# Side-chain substitutions in a nanobody against a multi-ubiquitin domain protein

The target was a multi-ubiquitin domain-containing protein from a Chloroflexota bacterium.

Target sequence: MVEQKDTITIVVNARQKVVPVEELTPDGEISFGQVLALASDTPGWLRPGTNIVYTVSFRNAAGRPPDGVLLEGQDVKIQDGTIFNATATDRS

Starting nanobody, numbered sequentially along the chain: QVQLVESGGGLVQPGGSLRLSCVASGFTSDYYSVNWFRQAPGKEREFVAGVYTSNGKIYYADSVKGRFTVSRDDAKNTVYLQMNSLKPEDTGVYYCKRLDDYLLRSLWGQGTQVTVSS

This is the structural model for those sequences.
């Protein structure tokens, strides 16, 4: 029996993440903040603080451009196999 | 200690109006979404409208466009659904669902009944 697909599988910092479609926009987009939450289990991840700068890049997104940088205040449309790389850097 | 509570439902005649409230407590993020869903007896839950602070967009199901309006009062941590020109087809239990982006945690409210009948 084939079940209807309600999730999208992506990669965040080389780890697979299963994202419920109901957590995305109606257009299938994931936000900067959601990606950081998924990345937060990365070894050595720095939690939010005054001097912590976060970056997010993506590849193989479902929209155009398929590769780029995701900024706070933006969403990107995802598909199975979309890849995010996120960093947390102490700027102080 | 997070909570999400809907209110404002009731019985109304076709063509009438109601305003639903979705009040959040225990949430601290400026980056969230709130989506309204409804479910009639014997039917699957369906999306009605939602607001996403991550992109600043508000979305509506085709069946409610032009009749329903979503608005926010951030000081009260409340999202409203203004429902005008109500039809019997709008009858159901209305739920709000809030997702805090940075926590990836969603919570459903208990639902509020809306009945549109003559």
């Amino acid at each position: 029996m084939v079940e209807q697909k309600d999730t999208i599988t992506i990669v965040v910092n080389a780890r697979q993440k299963v994202v419920p479609v109901e957590e995305l926009t109606p257009d299938g987009e994931i936000s900067f903040g959601q990606v950081l939450a998924l990345a937060s289990d990365t070894p050595g991840w720095l939690r939010p603080g005054t001097n912590i700068v976060y970056t997010v890049s993506f590849r193989n997104a479902a929209g155009r451009p398929p590769d780029g940088v995701l900024l706070e205040g933006q969403d990107v449309k995802i598909q199975d196999g979309t890849i995010f790389n996120a960093t947390a850097t102490d700027r102080s | 200690q997070v909570q999400l509570v809907e209110s404002g439902g009731g019985l109304v005649q076709p063509g009438g109006s109601l305003r639903l409230s979705c009040v959040a407590s225990g949430f601290t993020s400026d980056y969230y979404s709130v989506n309204w869903f409804r479910q009639a007896p014997g039917k699957e839950r369906e999306f009605v409208a939602g607001v996403y602070t991550s992109n600043g967009k508000i979305y509506y199901a085709d069946s409610v466009k032009g009749r329903f309006t979503v608005s926010r009062d951030d000081a009260k941590n409340t999202v409203y659904l203004q429902m005008n020109s109500l039809k019997p087809e709008d009858t159901g239990v209305y739920y709000c669902k809030r997702l805090d982006d940075y926590l990836l945690r969603s919570l459903w409210g208990q639902g509020t009944q809306v009945t549109v009948s003559s």

All structures and effects on binding described here came from computational prediction, not from laboratory measurement.

## Trial 1

Y52W + L104P was predicted to be beneficial and became the parent sequence. In CDR2, Y52 had hydrogen-bonded to the target's L24 backbone and rested against T25 and P26. Tryptophan gave up the bond but spread across target E23, L24, T25 and Q34. In CDR3, L104 had lain against helical target residues Q34, A37 and L38, whereas proline only grazed that helix. Binder K97 also gained a salt bridge to target E23. Neither substitution could be credited separately.

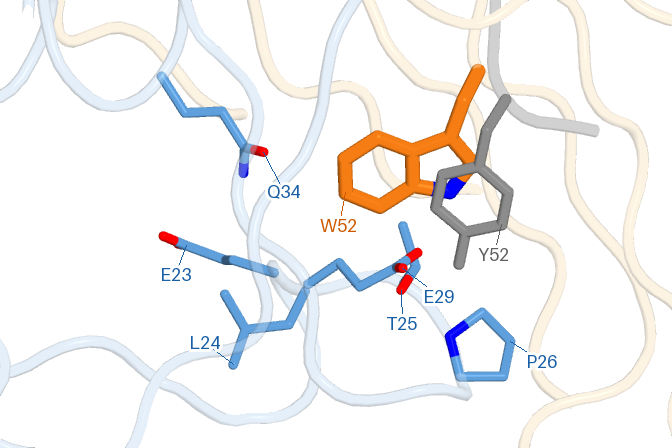
Y52W near target E23–P26 and Q34, with the old side chain gray, the new one orange and target residues blue. These views use one predicted model apiece and draw its polar contacts as dashes; the text goes by what most predictions agree on, which may be fewer bonds.

## Trial 2

Y102I + L103F was predicted to be severely damaging, and no reliable binding mode emerged. In CDR3, Y102 had nestled among target F32, G33, L36, P48 and Y54 while hydrogen-bonding to E72; L103 was peripheral. Isoleucine offered neither ring nor hydroxyl, a likely cost, although the bulkier F103 may have contributed.

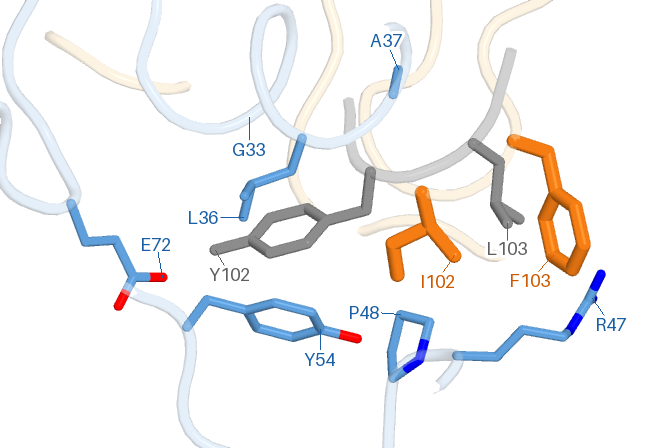
Y102I + L103F, overlaid on the parent pose, near target L36, P48, Y54 and E72.

## Trial 3

L103K alone underperformed badly in silico. Leucine had brushed target A37 and R47, and lysine brushed only A37. Elsewhere, the salt bridge from binder K97 to target E23 disappeared. A positive charge near the target's arginine may have unsettled the loop.

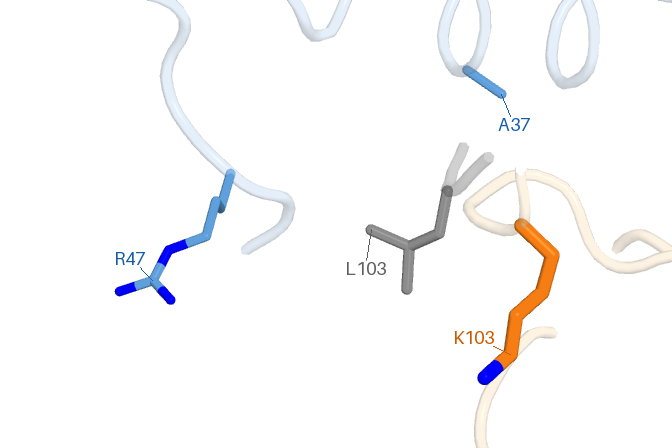
L103K near target A37 and R47.

## Trial 4

The predicted effect of L99T was strongly negative. This CDR3 leucine had covered target E23 and Q34. Threonine hydrogen-bonded to E23 instead, and binder W52 lost contact with both residues. The polar bond apparently could not replace leucine's reach and nonpolar surface.

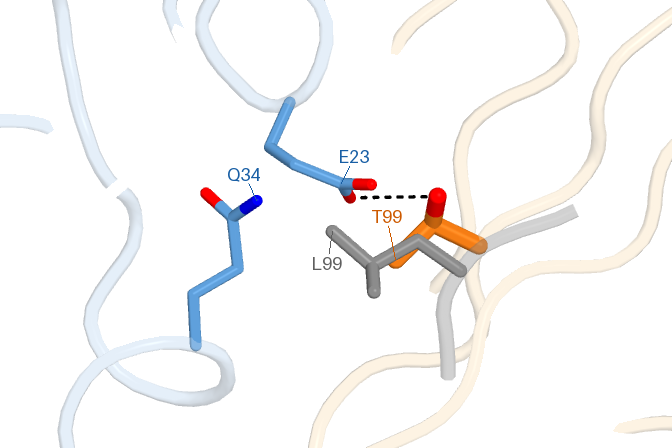
L99T near target E23 and Q34.

## Trial 5

K97R + S106T, both in CDR3, was predicted to bind more weakly. Arginine exchanged lysine's salt bridge to target E23 for a hydrogen bond to the E22 backbone. T106 hydrogen-bonded to E23, which serine had only skimmed. Losing the ion pair, along with binder Y102's backbone bond to target G33, may have outweighed the gains.

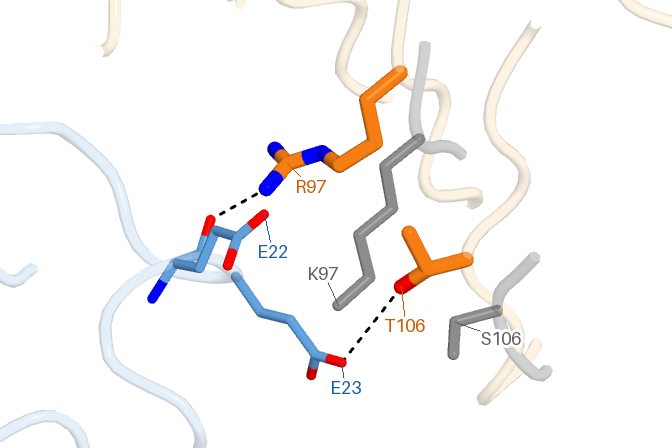
K97R + S106T near target E22 and E23.

## Trial 6

N55Q + L99I was predicted to be highly deleterious. In CDR2, the longer glutamine still touched target D75 but lost asparagine's hydrogen bond, while binder K57 gained a salt bridge there. Isoleucine at 99 retained target E23 but not Q34. Like threonine, it branches near the backbone, a shape that may fit poorly here, though N55Q could share the blame.

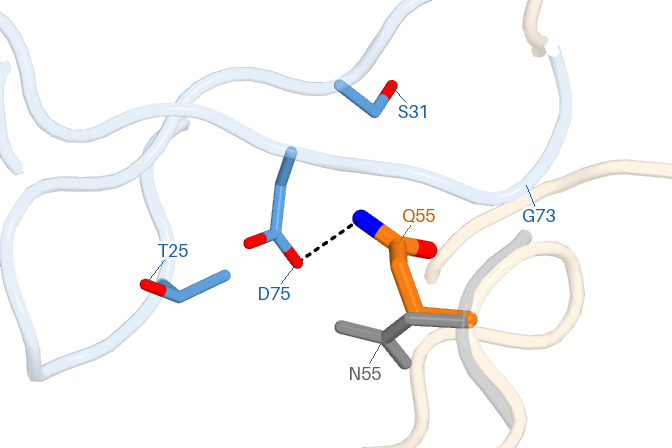
N55Q near target G73 and D75.

## Trial 7

Y59W was predicted to bind much more weakly. The CDR2 tyrosine had rested on the target loop at T25 and P26; tryptophan kept both contacts and added D27. The contacts did not explain the decline.

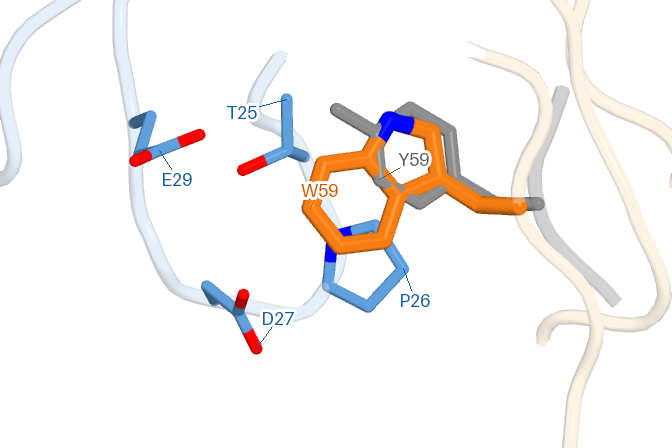
Y59W near target T25, P26, D27 and E29.

## Trial 8

For N55D + Y59E, the predicted effect was sharply negative, with no dependable placement of the nanobody. N55 had hydrogen-bonded to target D75, and Y59 had covered T25 and P26. The pair removed a ring and brought carboxylates near target D27, E29 and D75, making repulsion a plausible cause.

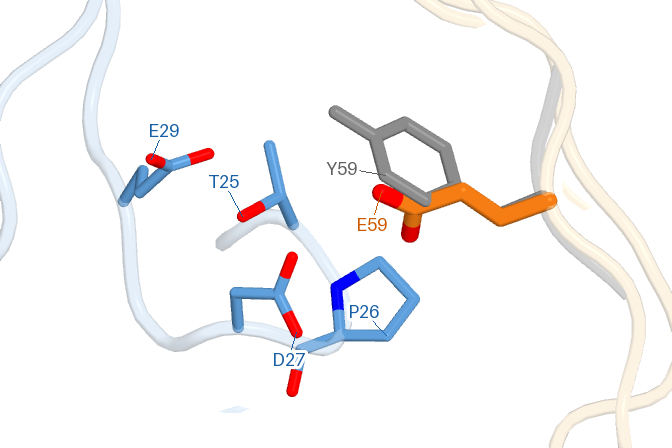
Y59E, overlaid on the parent pose, near target T25–D27 and E29.

## Trial 9

D101E + P104T fell far below the parent sequence in silico. In CDR3, D101 had sat against target G33, which the longer glutamate scarcely reached. T104, like proline, made only glancing contacts. The nanobody shifted, and binder K97 lost its salt bridge to target E23. Either the added length or the loss of proline's rigidity could have been responsible.

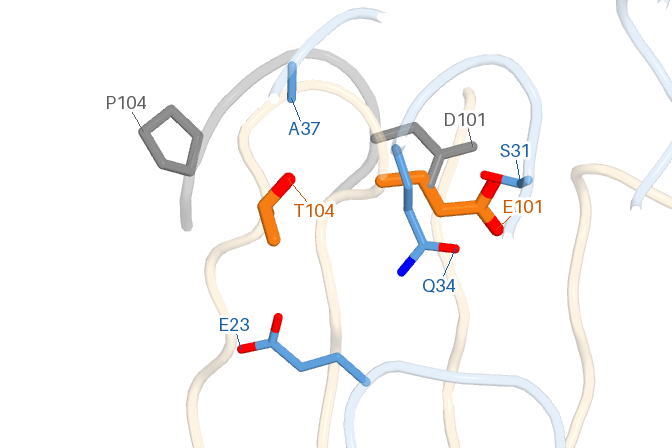
D101E + P104T near target E23, S31, Q34 and A37, with the parent overlaid on the new pose.

## Trial 10

N55T was predicted to be advantageous and was carried forward. Threonine gave up asparagine's hydrogen bond to target D75 and settled against Q74 and D75. Binder K57 formed a salt bridge with D75, and binder Y59 hydrogen-bonded to target E29, although L99 lost touch with target Q34. The compact side chain may have helped its CDR2 neighbors reach these acidic strand residues.

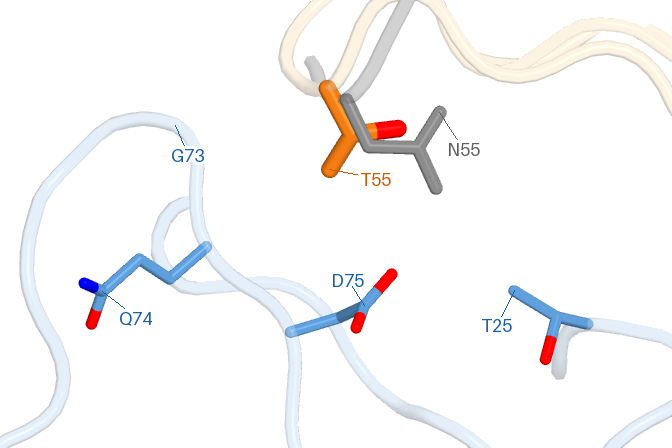
N55T near target Q74 and D75.

## Trial 11

K57D + Y59H was predicted to be very damaging, leaving the binding mode uncertain. Aspartate put a like charge where lysine had paired with target D75. The smaller histidine may also have been unable to reproduce tyrosine's contacts with target T25, P26 and E29.

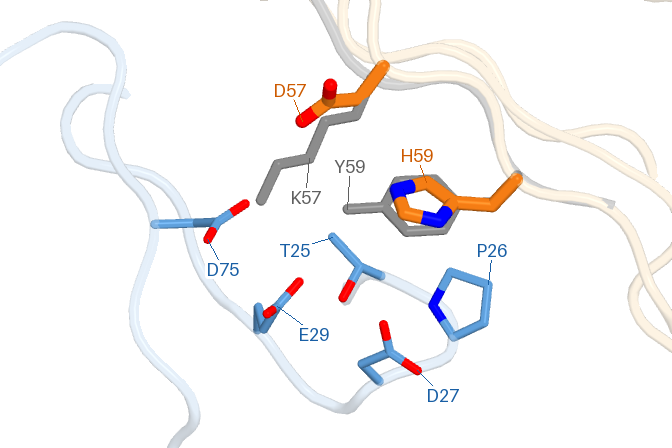
K57D + Y59H, overlaid on the parent pose, near target T25, P26, E29 and D75.

## Trial 12

On its own, D101Q had a large negative predicted effect and gave no trustworthy complex. Aspartate had lain against target G33, near the start of a helix. Glutamine, like glutamate in trial 9, was longer, suggesting that this close approach called for a short side chain. The lost charge may also have mattered.

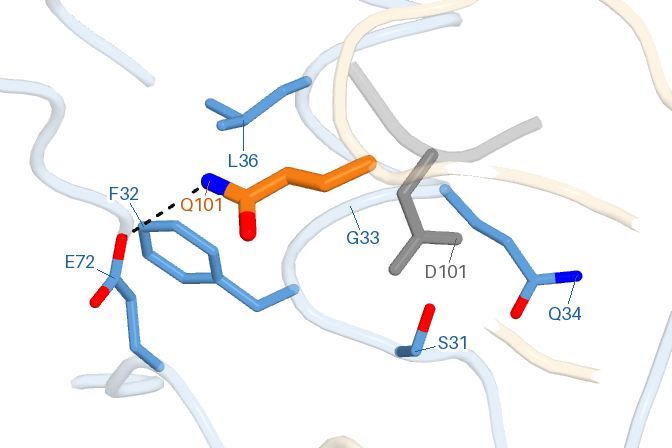
D101Q near target S31, G33 and Q34.

## Trial 13

S54R + Y59H greatly underperformed in silico, with no well-defined orientation. The CDR2 serine had only skirted target S31 and G73, where arginine may have been too bulky. Histidine again displaced the tyrosine that bonded to target E29, so the cause remained ambiguous.

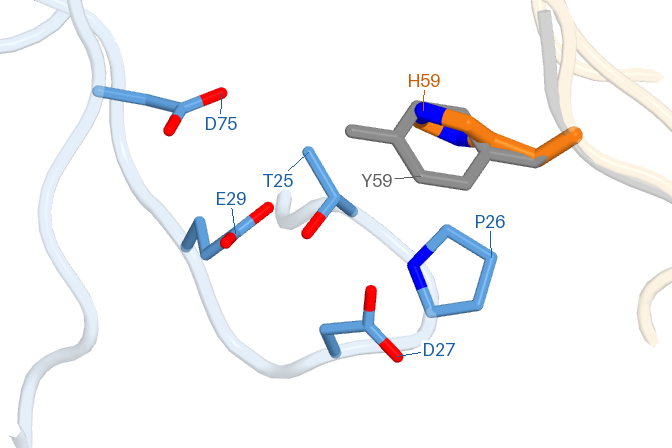
Y59H, overlaid on the parent pose, near target T25, P26 and E29.

## Trial 14

W52Y + L103V outperformed the parent sequence in silico and replaced it. Tryptophan had leaned on target L24 and T25, whereas the restored tyrosine hydrogen-bonded to the backbone of both and kept contact with T25. Valine, like leucine, lightly touched target A37 and P48. The new bonds were the likelier source of the gain, though neither substitution was tested alone.

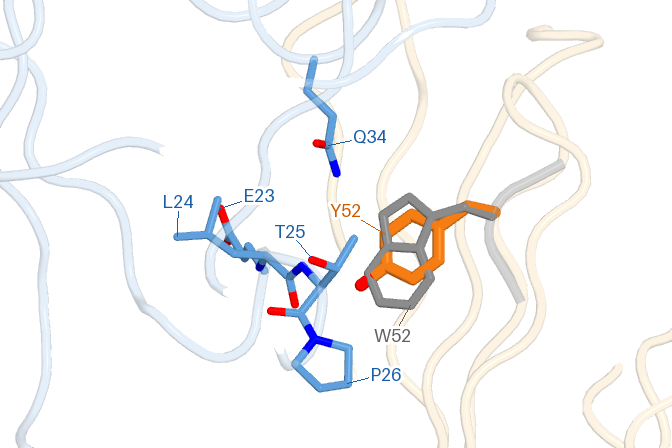
W52Y near target L24, T25 and P26.

## Trial 15

Y59K + L99Q was predicted to be strongly deleterious and could not be positioned reliably. Lysine suited the nearby target acids in charge but lacked tyrosine's flat surface for T25 and P26. Glutamine put a polar group where leucine had spanned target E23 and Q34. Either loss might have sufficed.

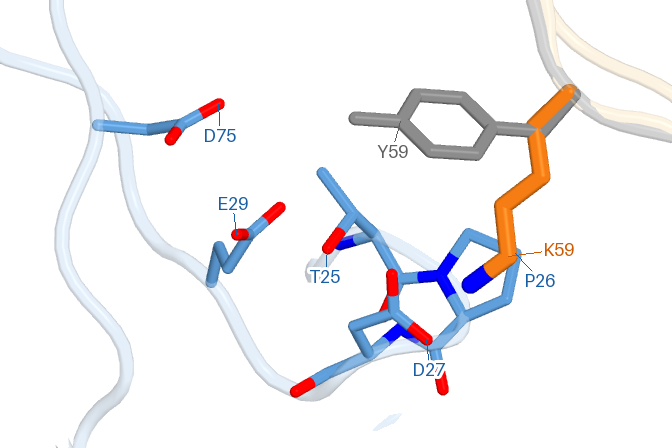
Y59K, overlaid on the parent pose, near target T25–D27 and E29.

## Trial 16

Y59H + Y102L was predicted to bind far more weakly, without a convincing arrangement of the two proteins. The substitutions removed the hydroxyls that had bonded to target E29 and E72, respectively. Leucine kept position 102 hydrophobic, but probably could not reproduce the ring's fit among target F32, L36, P48 and Y54.

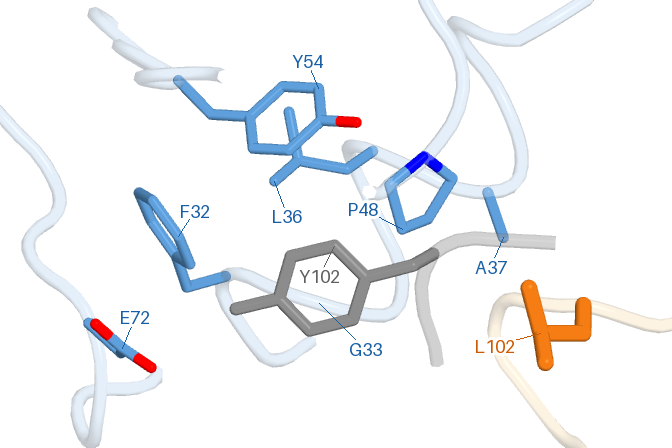
Y102L, overlaid on the parent pose, near target F32, L36, P48, Y54 and E72.

## Trial 17

The predicted effect of T55G + Y102R was severely negative, and the geometry of the complex was unresolved. Glycine removed the side chain that had rested on target D75. Arginine brought a charge into tyrosine's largely nonpolar site, close to target R47. Both changes were plausible liabilities.

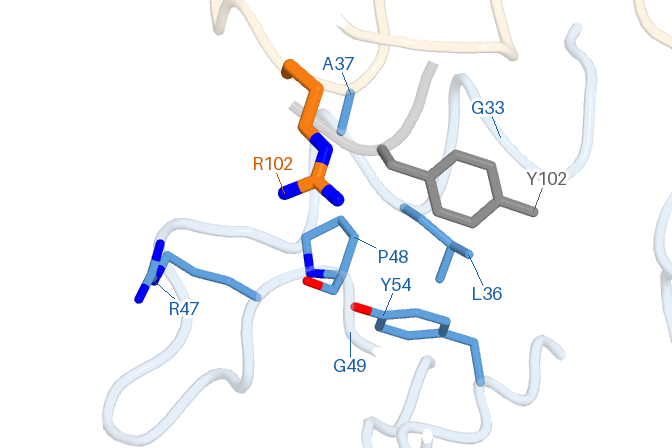
Y102R, overlaid on the parent pose, near target L36, R47, P48 and Y54.

## What the predictions favored

The best design came from trial 14 and differed from the start by N55T + L103V + L104P. It far outperformed the starting nanobody in silico, and its interface was predicted with confidence.

Final sequence: QVQLVESGGGLVQPGGSLRLSCVASGFTSDYYSVNWFRQAPGKEREFVAGVYTSTGKIYYADSVKGRFTVSRDDAKNTVYLQMNSLKPEDTGVYYCKRLDDYVPRSLWGQGTQVTVSS

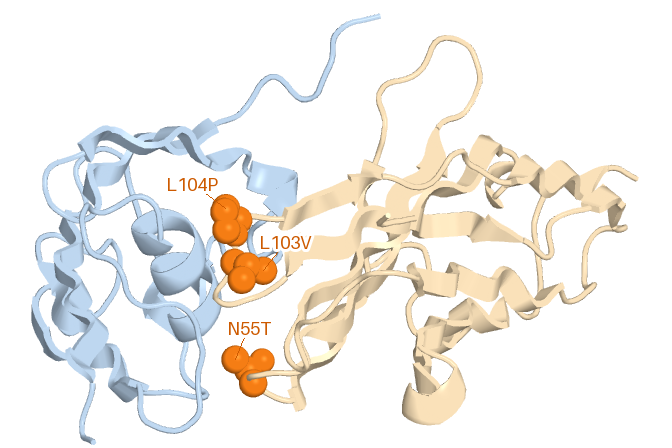
The final complex, with the target pale blue, the binder pale orange and side chains that differ from the start as orange spheres.

The predictions favored tyrosines that combined ring contact with hydrogen bonding. Binder Y52 engaged the target's L24–T25 backbone, Y59 covered T25 and P26 while reaching E29, and Y102 occupied the site around F32, G33, L36, P48 and Y54 while reaching E72. Every variant replacing Y59 or Y102 was predicted to be much worse, although only Y59W was tested alone.

The target's acidic surface was matched by positive partners: binder R45 and K97 at E22 and E23, and K57 at D75. Binder framework residues F37 and W108 also lay against target E22, and F47 against P26. Elsewhere, the predictions preferred leucine at binder position 99, a compact threonine at 55 and a short aspartate at 101. Valine at 103 and proline at 104 accompanied predicted gains, without isolated evidence.

The clearest substitutions to avoid were Y59W, L99T, D101Q and L103K, each predicted to be very damaging alone. Paired trials also argued against acidic residues in CDR2 facing the target's carboxylates. Overall, the predictions favored snug side chains with well-placed polar groups over added bulk.